Mutating a minibinder against a bacterial universal stress protein

Universal stress protein target: MERWLNVRRVLTPIDFSDNSRLIAESAAYMAGKFGAAMYLIFVVQNFEDYSGFFVPQMSMPNLETELVEGAEDKMENFCKEMQPICDKFGVSELQSRVFMGDVAEQIVDFATEIESDMIIMGTHGYKGLEKIMFGSVADKIVRGAQCPVMTINPYTCCKDSKKE

Starting minibinder: MLAQKLKSKEKAKELMKEILKKFGDNYSFEEEDDSMYGYARSDDLDVDVEGRKEEEGGKTSWILYVEPSRNKDMLFEFYMKLIALLKKR

Backbone model:
Amino acid sequence: MERWLNVRRVLTPIDFSDNSRLIAESAAYMAGKFGAAMYLIFVVQNFEDYSGFFVPQMSMPNLETELVEGAEDKMENFCKEMQPICDKFGVSELQSRVFMGDVAEQIVDFATEIESDMIIMGTHGYKGLEKIMFGSVADKIVRGAQCPVMTINPYTCCKDSKKE
Amino acid sequence: MLAQKLKSKEKAKELMKEILKKFGDNYSFEEEDDSMYGYARSDDLDVDVEGRKEEEGGKTSWILYVEPSRNKDMLFEFYMKLIALLKKR
């Protein structure tokens, strides 16, 4: 009987990069061991920090809507691929969200909103070069999150090459 | 690796020592003004814990970074026990 098994919701940021699948699968493996729900999040980066020189050529609300809809399509496909993996690992529910804004801020805010028990995310570190070094986004998430943040580097050996 | 934010140096030091005692037969601990470092060794795992002082908008906090190494077969059990320890606080 383990009182520490009270992990109900896990949040995993993705960016649709080559590593996103490995990170999401690793997070699903961990979430499944707890029987937790898994939330995937992607943040469309906000254009507010630029002058908007190319935006006036189109209606600004339409451009933002198109970017979010495109990201939602990518997320939908990603979740379709992840659903059987989540089922295999025992994840209780797979949900996703797409936001627009500051990447770290949106992730931390959503983690708070859903009362996430942990964030599981990738790192920008390289195999053999990792210490406690992150990209600026990951660093901001670690500093802002109210829950533990676990980083996963799929290149650090443990399970990627061995049959088990 | 797992990172946990804490409100004070005293809380970070308490948590670090609790982790080191839980996961090692022997451990060492070093403390400086803006950092701390602990290491624990057992037959199955090595655990490195680093604490760093962070200042944000005039407010001070501490972050502990916990990293296990060696025996990959024990990593999941390690993280589950670590998370349980954090949730008790």

All structures and effects on binding were computed, and none was tested by experiment.

Design 1 combined E54V and E56D in the binder's fourth strand and was a better predicted binder than the start. E54 had formed a salt bridge with target R143. Now V54 packed against that arginine and D56 took over the salt bridge, while binder K87 lost a hydrogen bond to the backbone of target D117. Giving arginine both a nonpolar neighbor and an opposite charge may have helped, though neither mutation was tested alone. Both entered the baseline.

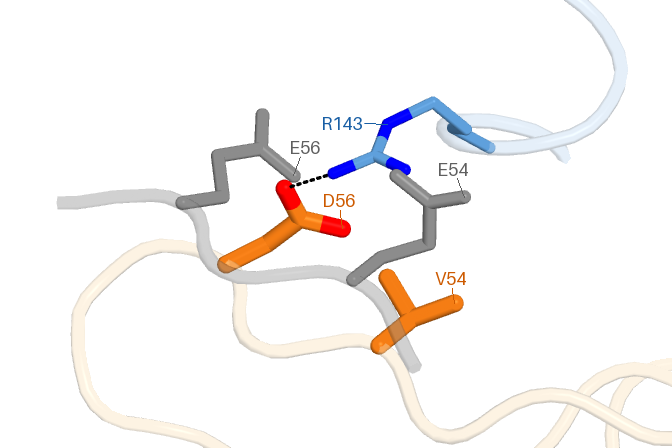
E54V and E56D beside target R143, with old side chains in gray, new ones in orange and target residues in blue. These views use one predicted model apiece and draw its polar contacts as dashes; only those that persist from model to model count as bonds in the text.

Design 2, K72I in the second helix, was less likely to bind, by the model. K72 had rested against target T156, but the variant could not be placed reliably, leaving no new contacts to explain the loss. The baseline was unchanged.

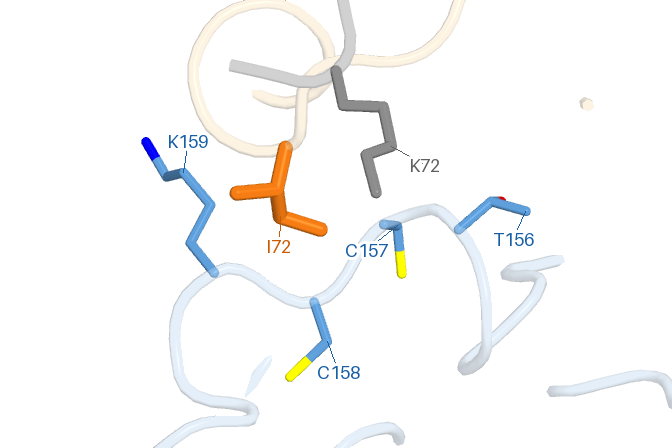
K72I laid onto the earlier pose, near target T156, C157, C158 and K159.

Design 3 put Q4F in the first strand, for a predicted gain. Glutamine had only grazed target P148, whereas phenylalanine packed against it. The binder shifted, and its L2 also reached target M150. An aromatic ring probably suited the nonpolar proline better than an amide did. Q4F was kept.

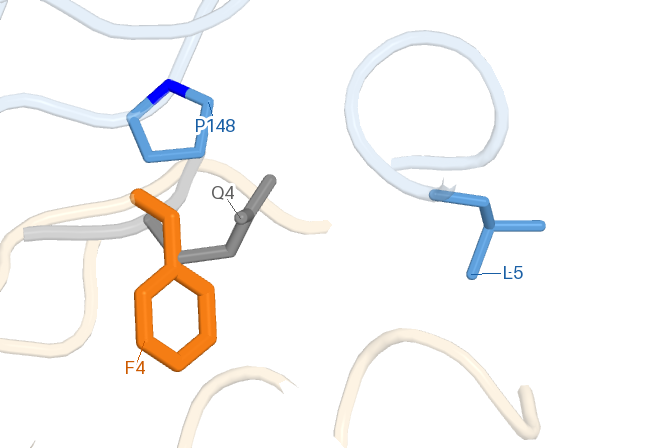
Q4F with target L5 and P148.

Design 4 carried L2F, F4K and K5T and was a far poorer predicted binder. In the baseline's first strand, L2 touched target P148 and M150, F4 touched P148, and K5 lay along target R143 and hydrogen-bonded to its backbone. The variant had no dependable pose, so the damage could not be traced to one position. All three were dropped.

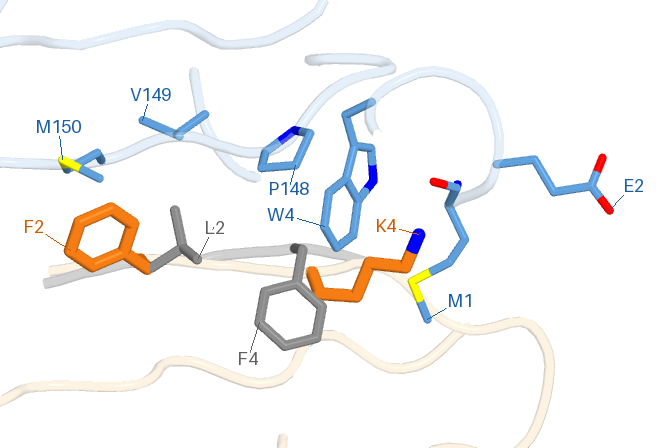
L2F and F4K laid onto the earlier pose, with target M1, E2, W4, P148, V149 and M150.

Design 5 paired Y65Q in the fifth strand with Y79F in the second helix, a combination expected to hurt binding. Y65 had brushed target D139 and V142, while Q65 made no lasting contact. F79 stayed against target M150, and in the shifted pose binder R52 gained a salt bridge to target D139. That apparently did not offset losing the ring at 65, the hydroxyl at 79, or both. The tyrosines stayed.

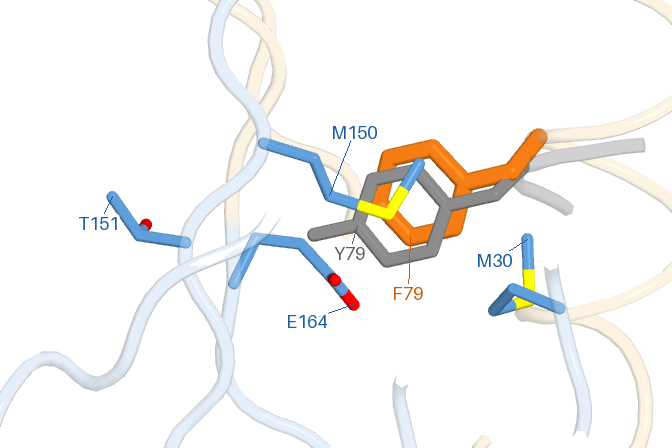
Y79F with target M30, M150, T151 and E164.

Design 6, A3T in the first strand, gave a predicted loss and was set aside. Like alanine, threonine packed against target V142 and paired backbone to backbone with target V149. It added another hydrogen bond to that backbone, and binder F4 reached target W4, but binder K5 no longer packed against target R143. The lost packing may have outweighed the additions.

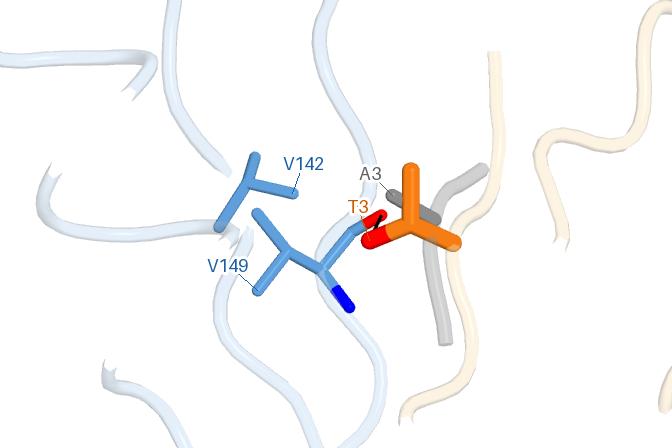
A3T with target V142 and V149.

Design 7 introduced I83R in the second helix and was much less likely to bind, by the model. I83 had packed against target M118, and the variant found no reliable position. A long, charged side chain was probably a poor match for that nonpolar surface. The baseline kept I83.

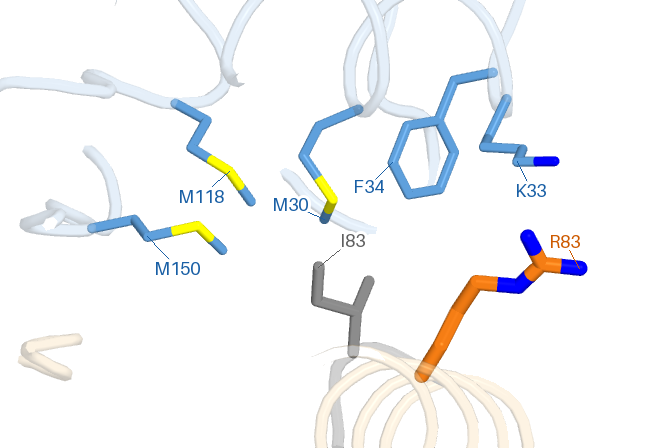
I83R laid onto the earlier pose, with target M30, K33, F34, M118 and M150.

Design 8, with K5R and I63T, brought a large predicted loss and was discarded. Binder K5 and I63, from the first and fifth strands, had both met target R143, with I63 also against target V142. The variant's placement was uncertain. A bulkier charged group and a smaller, more polar side chain may have disturbed this shared patch.

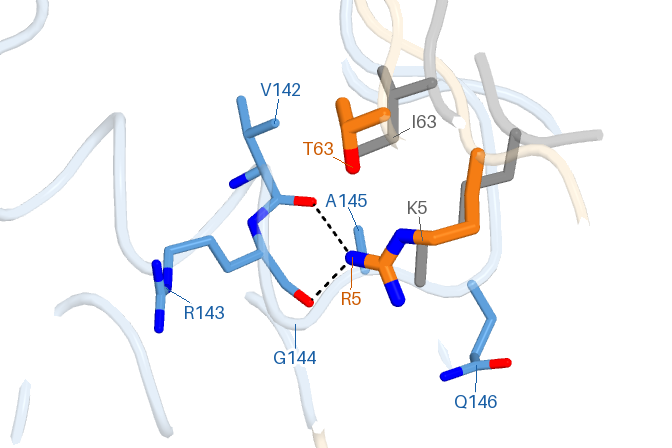
K5R and I63T with target V142, R143, G144, A145 and Q146.

Design 9 combined M1E, A3I and L86Q and was a much poorer predicted binder. Binder M1 and A3 had made backbone hydrogen bonds with target T151 and V149, while L86, in the second helix, had no persistent contact. No trustworthy pose emerged. Added charge or bulk could have upset the strand pairing, but the causes were not separated. None was kept.

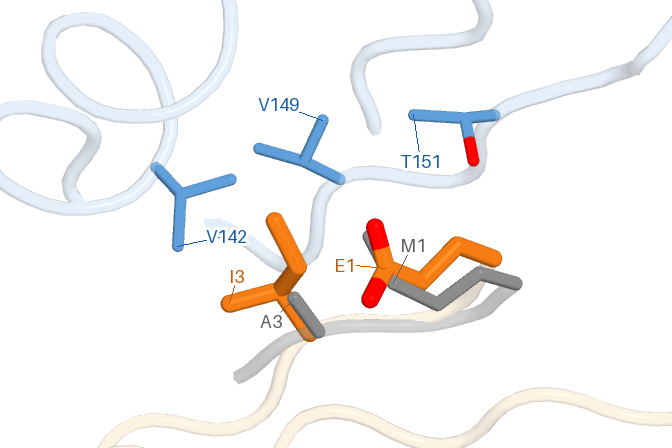
A3I and M1E laid onto the earlier pose, with target V142, V149 and T151.

In design 10, I63V alone was expected to hurt binding. Valine, one carbon smaller, still touched target V142 but no longer reached target R143. The pose moved, bringing binder A84 against target L5. Isoleucine's extra reach seemed to matter, and it stayed in the baseline.

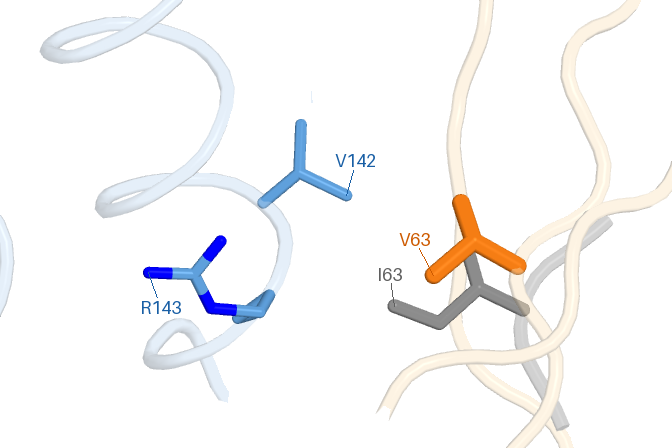
I63V with target V142 and R143.

Design 11 joined L6F, L15V and I63V, for a predicted loss. Binder positions 6 and 15 made no stable target contact before or after. V63 only skimmed target V142, and binder K5 lost its packing against target R143 while gaining a hydrogen bond to the backbone of target A145. Looser packing around R143 was again a plausible cause. The baseline stood.

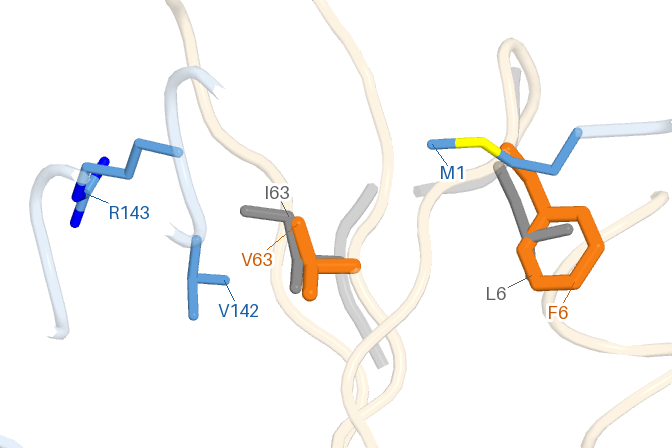
I63V and L6F with target M1, V142 and R143.

Design 12 tested L2F by itself and was far less likely to bind, by the model. Phenylalanine kept leucine's contacts with target P148 and M150 and added M118, while binder Y65 reached target F134. These contacts did not explain the loss, but the result suggested that L2F had contributed in design 4. L2 was retained.

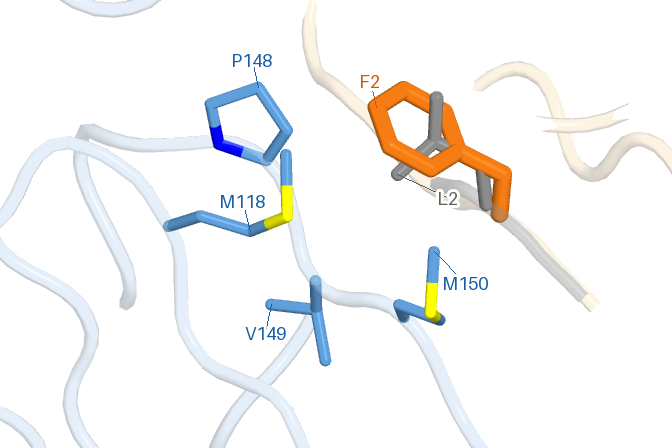
L2F with target M118, P148, V149 and M150.

Design 13 made V54E and D73N, with a large predicted loss. V54 had packed against target R143, D73 in the second helix had no regular target partner, and the variant could not be positioned with confidence. Restoring E54 near D56 may have crowded negative charges together, though an effect of D73N could not be excluded. Neither went forward.

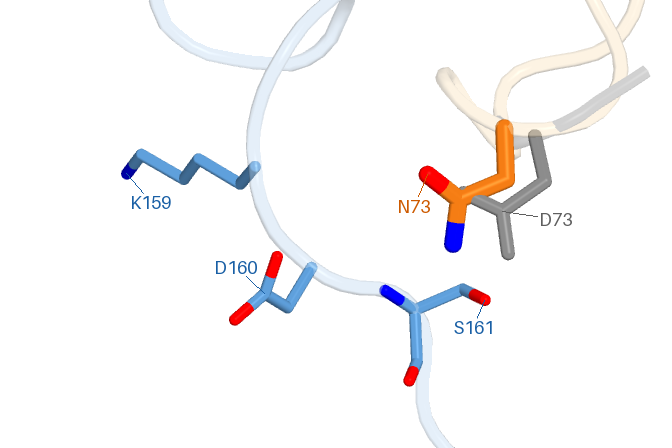
D73N laid onto the earlier pose, near target K159, D160 and S161.

Design 14, E18H in the first helix, was a better predicted binder. Neither glutamate nor histidine made a consistent target contact, so the interface offered no explanation. H18 joined the baseline.

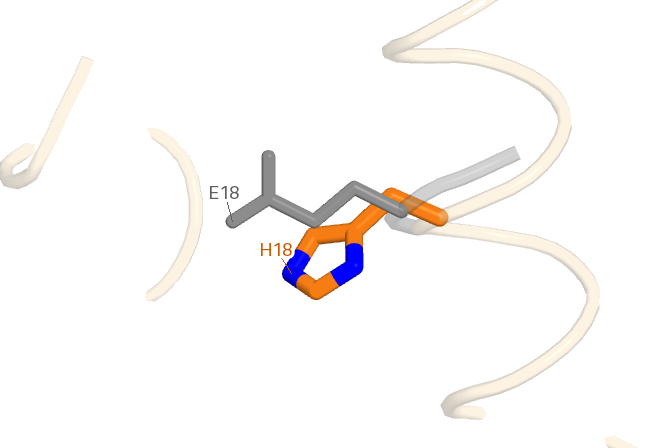
E18H, with no target residue close enough to draw.

Design 15 combined A3T, K72I and M80E and was more likely to bind, by the model. T3 kept alanine's contacts with target V142 and V149. K72 had no steady partner in this baseline, but I72 packed against target I152 and C157 and formed a backbone hydrogen bond with C157. M80 had touched target M30, K33 and F34, whereas E80 touched only K33, an oppositely charged neighbor.

The pose shifted, bringing binder L75 and F76 onto target M150 and binder Y79 onto target M30. Binder L2 left target P148, and binder I83 left target F34 and M118. A3T and K72I had each been a predicted loss alone on earlier baselines, so the gain probably depended on context, perhaps on this reseating of the second helix. All three were kept.

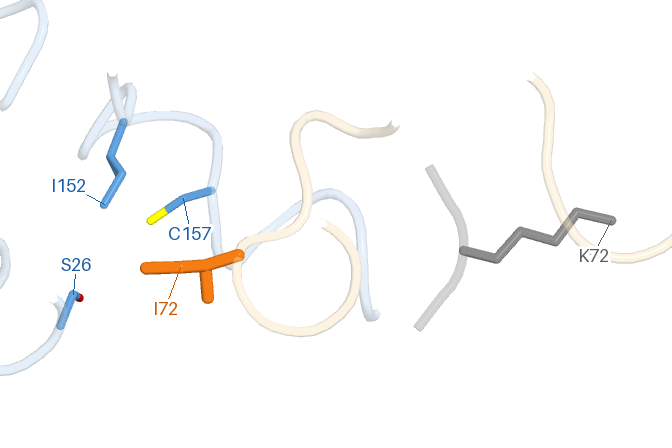
K72I with target S26, I152 and C157, the old binder laid onto the new pose.

In design 16, Y79M was expected to hurt binding greatly. Tyrosine had packed against target M30, F34, M118 and M150, and methionine kept all but F34. As the pose shifted, binder T3 gained a hydrogen bond to the backbone of target V149, but binder F4 left target W4 and binder K87 lost its packing and hydrogen bond with target L5. The broad, rigid ring probably seated the helix better than a flexible chain could. Y79 stayed.

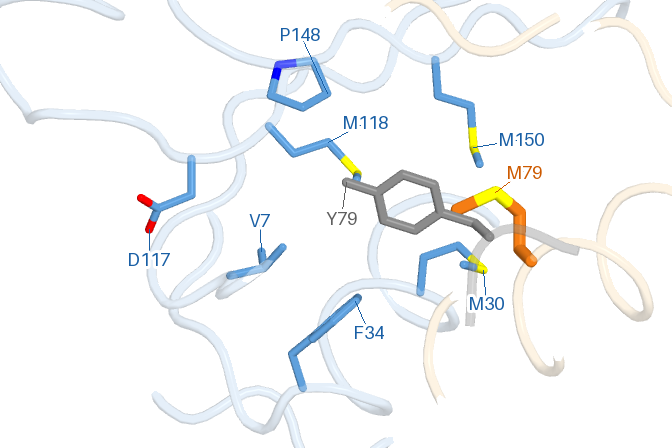
Y79M with target V7, M30, F34, D117, M118, P148 and M150.

The best overall was design 15, a far better predicted binder than the start, with a confidently modeled interface. It carried A3T, Q4F, E18H, E54V, E56D, K72I and M80E.

Final sequence: MLTFKLKSKEKAKELMKHILKKFGDNYSFEEEDDSMYGYARSDDLDVDVEGRKVEDGGKTSWILYVEPSRNIDMLFEFYEKLIALLKKR

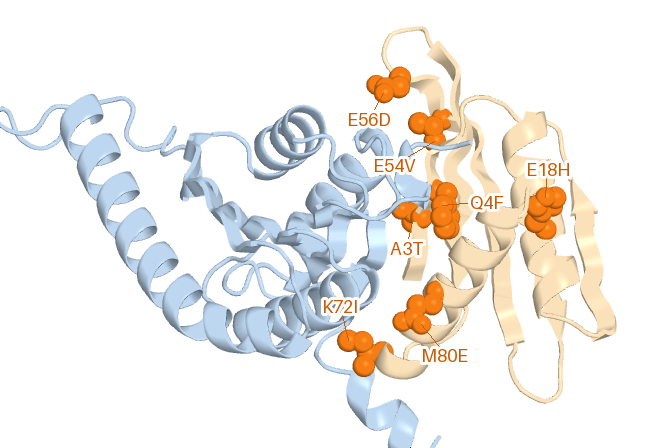
The whole final complex, with the target in pale blue, the binder in pale orange and side chains that differ from the start as orange spheres.

The predictions favored a binder whose first strand paired with the target backbone, through position 1 at target T151 and position 3 at target V149. That strand did best with a small residue at 3, leucine at 2 against target M150, and an aromatic ring at 4 against target W4 and P148. Around target R143, they favored close packing from binder K5, V54 and I63. V54 was a gain together with D56, whose salt bridge was not among the final contacts.

Along the second helix, the predictions favored nonpolar and aromatic side chains: I72 against target I152 and C157, L75 and F76 against target M150, Y79 across target M30, F34, M118 and M150, and I83 and L86 against target W4 and L5. Binder E80 met target K33, and binder K87 hydrogen-bonded to target L5 and N6. T3, I72 and E80 were supported only as a set. The models argued against phenylalanine at 2, a smaller residue at 63, methionine at 79 and arginine at 83, and an added contact did not by itself signal a better predicted binder.